A tryptophan, the largest side chain at the site examined here, lay among aliphatic, polar and charged neighbours on a mostly helical surface of the target, a toxin from Pseudomonadota. A nanobody (VHH) of 112 residues was varied against this protein. No experiment contributed to the work, and all structures and effects on binding were computational predictions.

The target sequence was: MLELLVRPRARRDLKEIWRYTVQQWGAAQADQYLYDLDREIQELLKFPELGTPYEHVRAGYRRLHVKRHLVFYRRDGQRLEIVRVLHDAMDVKSHL

The starting nanobody sequence was: EVQLVESGGGLVQAGGSLRLSCVASGIDFKNLNSAWYRQPPGNERDWVATISIYLAAYADSVKGRFTVSRDNAKNTLYLQMNSLEPEDTATYYCWDQQNKIWGQGTLVTVSS

Predicted complex (target, then binder):
């Protein structure tokens, strides 16, 4: 199993998603959404190739689409690094 | 079978502290999003705090006073409650998001 590393910026992304989801739909929905994100991220530790390559914008990056968000990650040996978690409607190039 | 058992509740004076525990069996907390809820007498169950491997989050009414944590070696979820107020009186439940299961609850009574 790969070791998971979450960059500080990705942690902030997740906190903002939580805050927004609580504001819009309440804590129960935010819990479910965070659980769904976490479950898919845990699958990346088993199958790091689940996401699609994102080489055109950043060499070595992959992205996984989960609900309304894109999880950007890279593999570094036995570590899987979560780089950003961005809303699927954002201009991704300007935020990487 | 997944089972959650809360403990640590009791009677405490306003301004006091308690630490609640939730011990899991049949499941490994380190792979879970977990939460604490509370149900004041005669009221709905309200969210208190959530913990995952990414973050901890709190209801506004407890922010700064309560801290959620977990000890993976003991398969235990904790809620440290400081500066308790009478409105914190409730039955406290832990919640496992993966299996959609509640504990049986532990009663906290805060007296003035």
């Amino acid at each position: 199993m790969l070791e998971l590393l979450v960059r500080p910026r990705a942690r902030r992304d997740l906190k903002e998603i939580w805050r927004y989801t609580v504001q819009q739909w309440g804590a129960a929905q935010a819990d479910q959404y965070l659980y769904d994100l976490d479950r898919e991220i845990q699958e990346l530790l088993k199958f790091p190739e689940l996401g699609t390559p994102y080489e055109h914008v950043r060499a070595g990056y992959r992205r996984l689409h989960v609900k309304r968000h894109l999880v950007f990650y890279r593999r570094d040996g036995q570590r899987l690094e979560i780089v950003r978690v961005l809303h699927d409607a954002m201009d991704v190039k300007s935020h990487l | 079978e997944v089972q959650l058992v809360e403990s640590g509740g009791g009677l405490v004076q306003a301004g006091g502290s308690l630490r609640l525990s939730c011990v899991a069996s049949g499941i490994d907390f380190k792979n879970l999003n977990s939460a604490w809820y509370r149900q004041p007498p005669g009221n709905e169950r309200d969210w208190v705090a959530t913990i995952s491997i990414y973050l901890a989050a709190y209801a506004d009414s407890v922010k700064g006073r309560f801290t959620v944590s977990r000890d993976n070696a003991k398969n235990t979820l904790y809620l440290q409650m400081n500066s308790l107020e009478p409105e914190d009186t409730a039955t406290y439940y832990c919640w496992d998001q993966q299996n959609k299961i509640w504990g049986q609850g532990t009663l906290v009574t805060v007296s003035s």

Residues were numbered sequentially along each chain, without an antibody numbering scheme. A script chose the mutations, and each candidate was built from and compared with the best design up to that point, here called the parent sequence. The starting nanobody could not be placed on the toxin with confidence.

## Candidate 1: A57G

A57G, in CDR2, was predicted to make the nanobody bind the target far better. With alanine at this position there had been no reliable complex, whereas with glycine a defined arrangement emerged, in which Gly57 just grazed Trp18 of the toxin. So faint a contact could hardly explain the gain. More plausibly, removing the methyl group made room near the indole ring, or allowed a backbone conformation that alanine disfavours. A57G was carried forward.

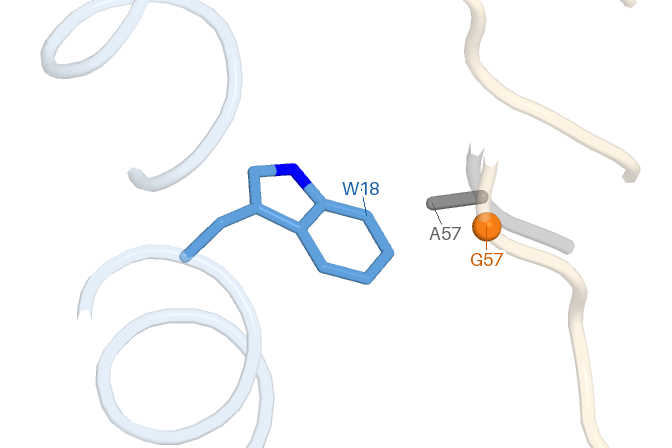
The A57G mutation beside target Trp18, with the old side chain in gray, the new residue in orange and the target's residues in blue. Throughout, dashed lines are the polar contacts of just the one model drawn; some don't hold up in repeat predictions, and the text doesn't count them.

## Candidate 2: T50N and G57P

Predicted binding with T50N and G57P, both in CDR2, worsened sharply. In the parent sequence, Thr50 had rested against target Trp18 and Asp31 and formed a hydrogen bond to the aspartate, while Gly57 lay at the edge of Trp18. The candidate had no dependable placement. Asparagine can form hydrogen bonds, but its reach and shape differ from those of threonine, and proline severely restricts the backbone. Either mutation could have been responsible, and neither was retained.

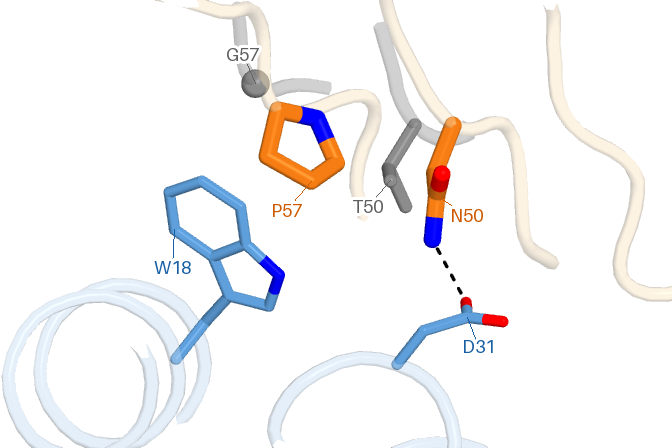
The T50N and G57P mutations with target Trp18 and Asp31.

## Candidate 3: Y54R and Y58S

Following Y54R and Y58S in CDR2, the target was expected to be bound far worse than by the parent sequence. The nanobody's Tyr54 had nestled against target Val6, Leu14, Asp38 and Ile41, with a hydrogen bond to Asp38 and a backbone hydrogen bond to Arg11. Its Tyr58 had only brushed target Trp18. No credible complex remained after the mutations. Placing a charged arginine among aliphatic side chains seemed the likelier cause, although the pair did not isolate it. The parent sequence was kept.

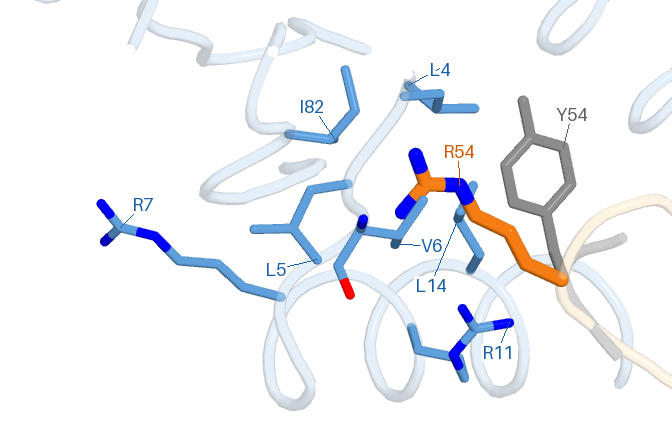
Y54R laid onto the parent's pose, with target residues including Val6, Arg11 and Leu14.

## Candidate 4: Y54W

Y54W seemed to diminish the computed affinity greatly. Although this CDR2 position remained aromatic, the nanobody lost its well-defined position on the toxin. Tyrosine had offered a ring to target Val6, Leu14 and Ile41, together with a hydroxyl suited to the carboxylate of Asp38. Tryptophan is bulkier and carries its hydrogen bond donor elsewhere, which suggested that aromatic character was insufficient without a matching size and polar geometry. The mutation was discarded.

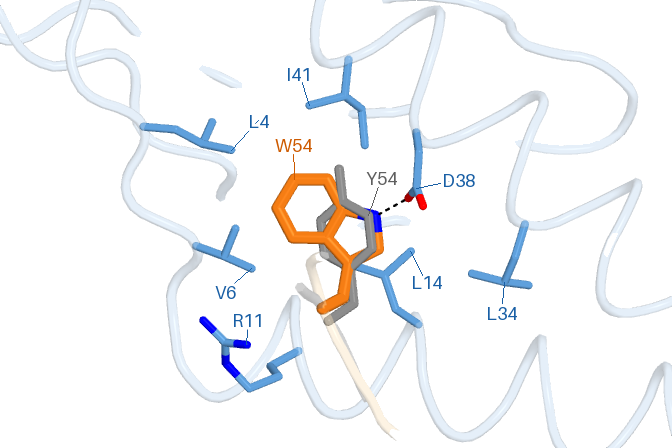
Y54W among target residues including Val6, Leu14, Asp38 and Ile41.

## Candidate 5: Q98R

For Q98R, in CDR3, the computed verdict on binding was steady. Gln98 had lain against Tyr35 of the toxin, and Arg98 did the same. Both side chains have methylene groups that can rest on an aromatic ring, and the added positive charge brought no evident advantage. The parent sequence therefore kept its glutamine.

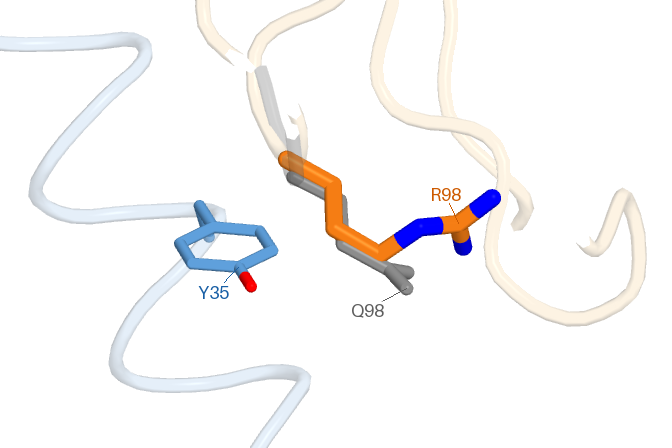
Q98R next to target Tyr35.

## Candidate 6: N33Q and T50E

Modelling indicated that N33Q in CDR1, together with T50E in CDR2, greatly weakened the interface. The nanobody's Asn33 had contacted target Tyr35, and its Thr50 had engaged Trp18 and Asp31, but the candidate could not be positioned reliably. Glutamate would have put a negative charge beside target Asp31 in place of a hydrogen bond donor, a plausible source of repulsion. Thr50 had again been changed alongside another residue, however, so its share of the loss remained uncertain. Both mutations were dropped.

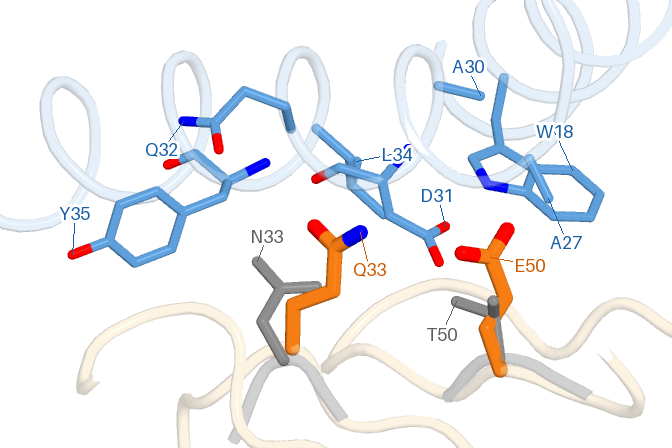
N33Q and T50E laid onto the parent's pose, with target residues including Trp18, Asp31 and Tyr35.

## Candidate 7: Y54N

Y54N made the nanobody, by prediction, a far worse binder of the target. The contacts of this CDR2 tyrosine gave way to a complex too uncertain to interpret. Asparagine retained a polar group, but was probably too short to cover target Val6, Leu14 and Ile41 while also reaching Asp38. Polarity alone thus appeared no more adequate than aromaticity alone, and Tyr54 stayed.

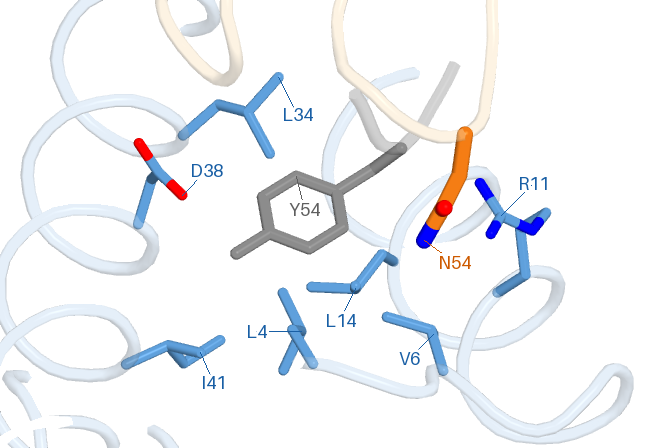
Y54N laid onto the parent's pose, with target residues including Val6, Leu14, Asp38 and Ile41.

## Candidate 8: Y54I

Modelled binding with Y54I, at the same CDR2 position, deteriorated severely. Isoleucine was chemically compatible with the aliphatic target residues around Tyr54, yet no trustworthy arrangement was obtained. Its short, branched side chain lacks both the flat ring and any group able to form the hydrogen bond to target Asp38. The site appeared to require more than hydrophobicity, and the parent sequence was unchanged.

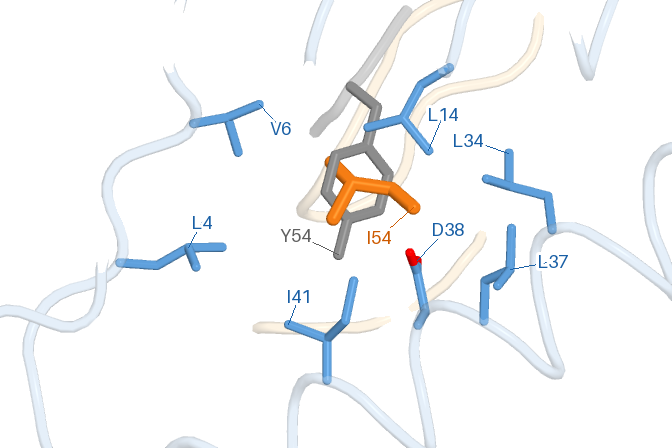
Y54I with target residues including Val6, Leu14, Leu34 and Asp38.

## Candidate 9: G57N

After G57N in CDR2, the toxin was predicted to be held far less well than by the parent sequence. Gly57 had made only glancing contact with target Trp18, but with asparagine the binding mode was no longer defined. This agreed with the alanine of the starting design and with the proline in candidate 2. Since asparagine tolerates some backbone conformations typical of glycine, lack of space was an attractive explanation, though a conformational one was not excluded. Glycine was retained.

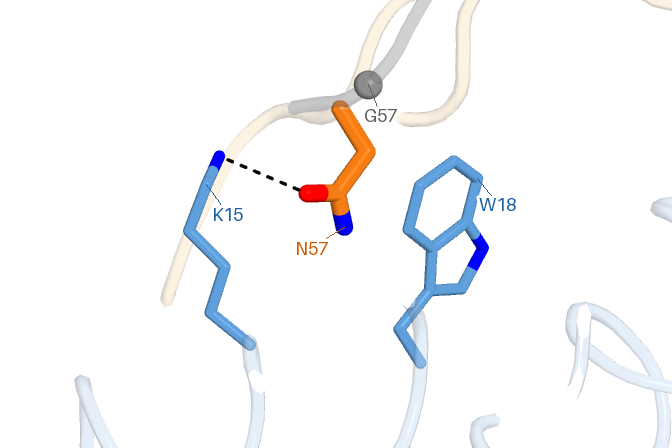
G57N near target Lys15 and Trp18.

## Candidate 10: N33I and Q98K

N33I in CDR1 and Q98K in CDR3 together appeared to enhance the predicted affinity. Whereas Asn33 had touched only target Tyr35, Ile33 also reached Asp31 and Leu34. Lys98 lay against target Tyr35, as glutamine had. The broader nonpolar contact of isoleucine along the helix offered a reasonable explanation, particularly as arginine at position 98 had been neutral, but neither mutation was tested alone. Both entered the parent sequence, joining A57G.

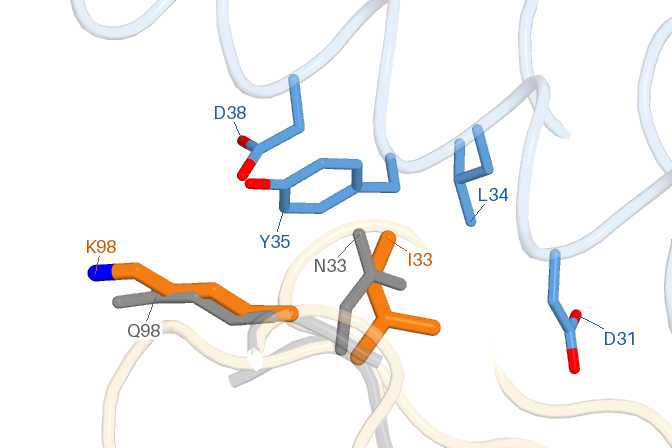
N33I and Q98K with target Asp31, Leu34, Tyr35 and Asp38.

## Candidate 11: I53F and L55R

With I53F and L55R in CDR2, the verdict was a large decline in predicted binding. The nanobody's Ile53 had formed a backbone hydrogen bond to target Arg11, and its Leu55 had fitted against Lys15, Trp18 and Leu34. The candidate yielded no convincing complex. Arginine would have brought a positive charge into a largely nonpolar patch beside Lys15, while phenylalanine might have disturbed the loop near Arg11. These effects could not be separated, and both mutations were set aside.

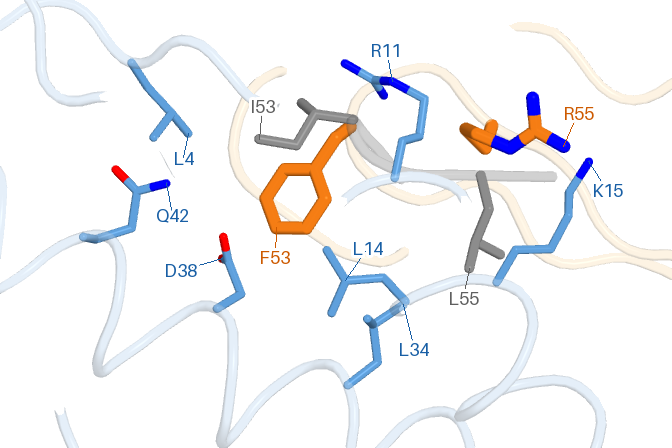
I53F and L55R laid onto the parent's pose, with target residues including Arg11, Leu14, Lys15 and Leu34.

## Candidate 12: I33M and A56D

According to the model, I33M in CDR1 and A56D in CDR2 left the interface about as strong as before. Met33 preserved the contacts of isoleucine with target Asp31, Leu34 and Tyr35, consistent with a surface that accepted differently shaped nonpolar side chains. Ala56 had skimmed target Lys15, but Asp56 found no persistent partner despite its complementary charge. Elsewhere, the nanobody's Gln97 lost its packing against target Gln32. With no net gain, the candidate was not adopted.

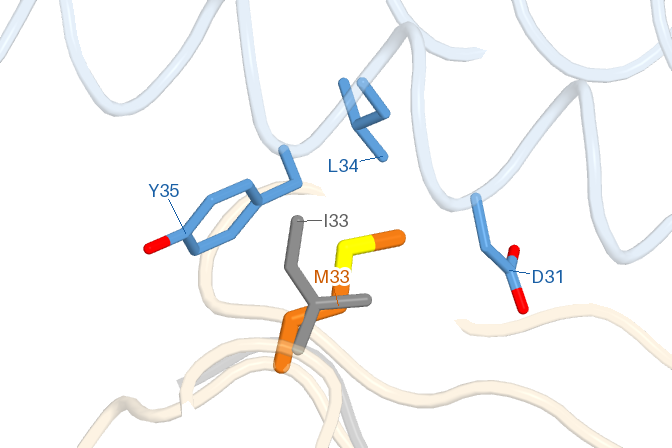
I33M against target Asp31, Leu34 and Tyr35.

## Candidate 13: Q97V

Q97V, in CDR3, left the nanobody binding the target much as before in the prediction. Gln97 had contacted target Asp31, Gln32 and Tyr35, with a hydrogen bond to Gln32. Valine remained against Asp31 and Tyr35 but gave up Gln32 entirely. The hydrogen bond may have contributed little, as is common when water competes for the same groups, or nonpolar packing may have offset its loss. Gln97 remained in the parent sequence.

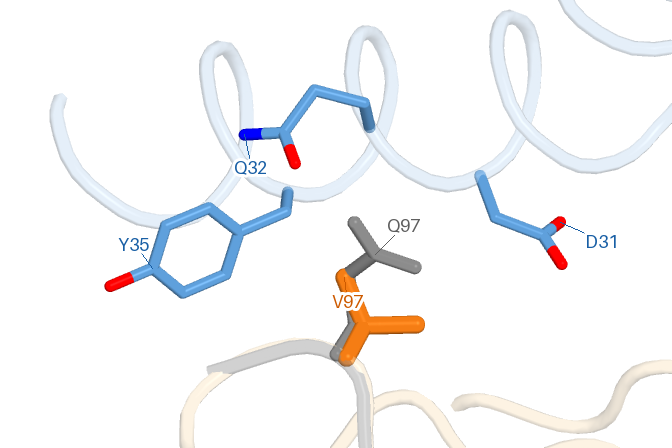
Q97V with target Asp31, Gln32 and Tyr35.

## Candidate 14: Y54I

Computed binding with Y54I, now in a parent sequence containing Ile33 and Lys98, fell steeply. In this background, Tyr54 of CDR2 had lain against target Val6, Leu14, Leu34 and Asp38, keeping its hydrogen bond to Asp38 and its backbone bond to Arg11. Isoleucine again left the nanobody without a reliable placement. The gain from the CDR1 and CDR3 mutations had evidently not relieved the dependence on tyrosine, and the mutation was rejected.

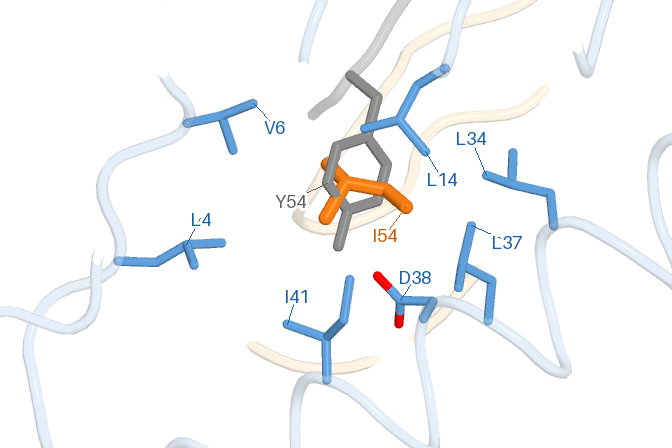
Y54I with target residues including Val6, Leu14, Leu34, Asp38 and Ile41.

## Candidate 15: Y58I

Following Y58I in CDR2, the target was expected to be bound about as well as by the parent sequence. The marginal contact between Tyr58 and target Trp18 disappeared, and Ile58 made no lasting contact of its own. The nanobody's Tyr54 picked up a contact with target Ile41, without discernible benefit. This tolerance supported the inference that Y54R had dominated candidate 3, although serine at position 58 was never examined alone. Y58I was not carried forward.

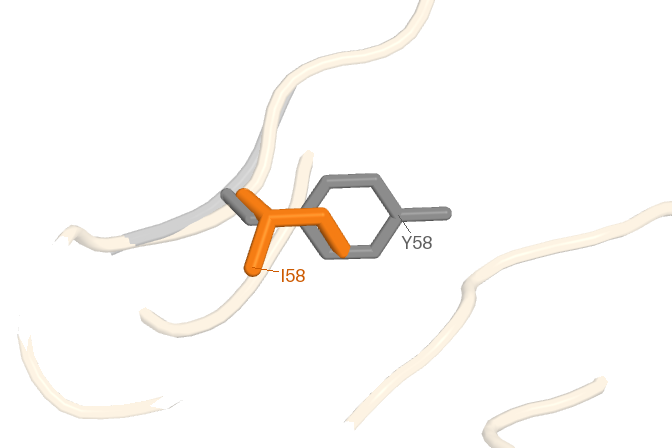
The Y58I mutation, with no target residue near enough to be drawn.

## Candidate 16: L55F

L55F, in CDR2, seemed to raise the modelled affinity. Phe55 kept the contacts that leucine had made with target Lys15, Trp18 and Leu34, and extended to Leu14. The larger, flat side chain probably filled this hydrophobic patch more completely, meeting the leucines, the indole ring and the aliphatic portion of the lysine. Because the mutation was made alone, the improvement could be assigned to it, and it became part of the parent sequence.

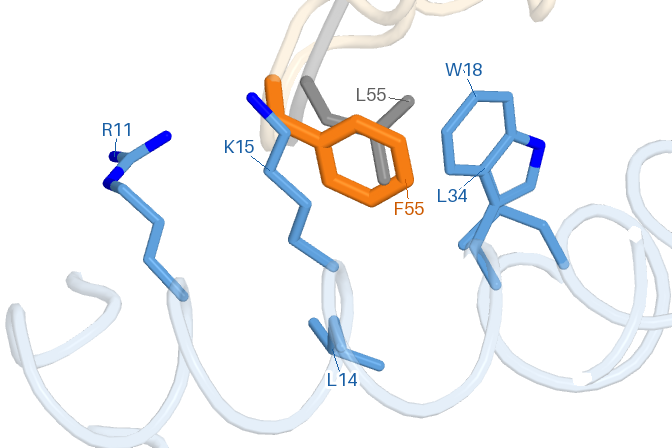
L55F among target Arg11, Leu14, Lys15, Trp18 and Leu34.

## Candidate 17: Y58L

For Y58L in CDR2, the verdict was that predicted binding held steady. Like isoleucine before it, Leu58 lost the slight contact of tyrosine with target Trp18 and established no stable replacement. Position 58 therefore appeared peripheral to the interface, and the parent sequence kept its tyrosine.

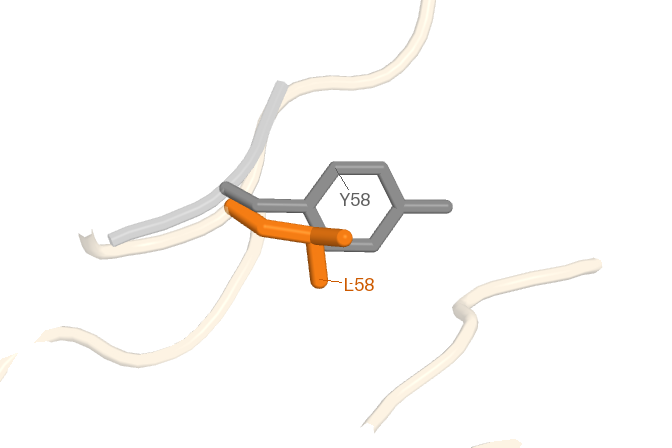
The Y58L mutation, with no target residue close enough to be shown.

## The final design and the preferences of the site

Candidate 16 was the best design overall. It carried N33I, L55F, A57G and Q98K, had a confidently modelled interface, and was predicted to bind far better than the starting nanobody.

Its sequence was: EVQLVESGGGLVQAGGSLRLSCVASGIDFKNLISAWYRQPPGNERDWVATISIYFAGYADSVKGRFTVSRDNAKNTLYLQMNSLEPEDTATYYCWDQKNKIWGQGTLVTVSS

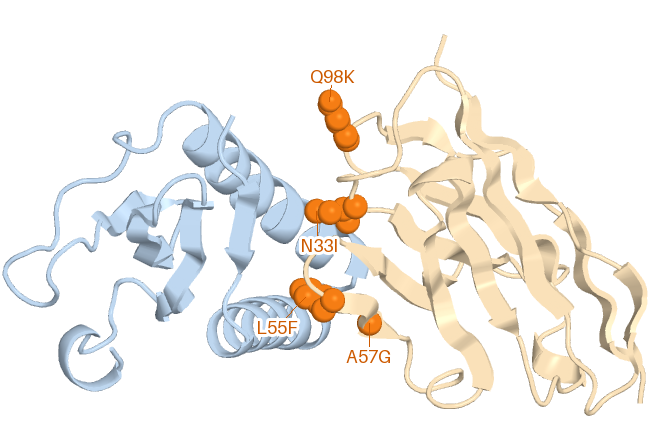
The whole final complex, with the target in pale blue, the nanobody in pale orange and the side chains that differ from the start as orange spheres.

The predictions favoured an interface centred on CDR2. They called for tyrosine at binder position 54, where it lay against target Val6, Leu14 and Leu34 and formed a hydrogen bond to Asp38. At position 55 they preferred phenylalanine to leucine for the patch formed by target Leu14, Lys15, Trp18 and Leu34, and at position 57 only glycine, among the residues tried, supported a defined complex. The nanobody's Thr50 supplied a small hydrogen bond donor to target Asp31, while backbone hydrogen bonds linked its Ile53 and Tyr54 to target Arg11 and its Ala56 to Lys15.

Around this core, the favoured designs placed a nonpolar residue at binder position 33 against target Leu34 and Tyr35, and a long side chain at position 98 against Tyr35, although the benefit of Ile33 and Lys98 was shown only jointly. Framework Trp47 covered target Trp18 and Ala27, and Lys100 of CDR3 formed a hydrogen bond to target Gln32, but neither was varied. Binder positions 56, 58 and 97 accepted some substitution without gain.

The predictions argued most clearly against replacing Tyr54, whether with a larger aromatic, a small polar or an aliphatic residue, and against adding a side chain at position 57. On the weaker evidence of paired mutations, they also disfavoured asparagine or glutamate at position 50, arginine at position 54, and the combination of Phe53 with Arg55.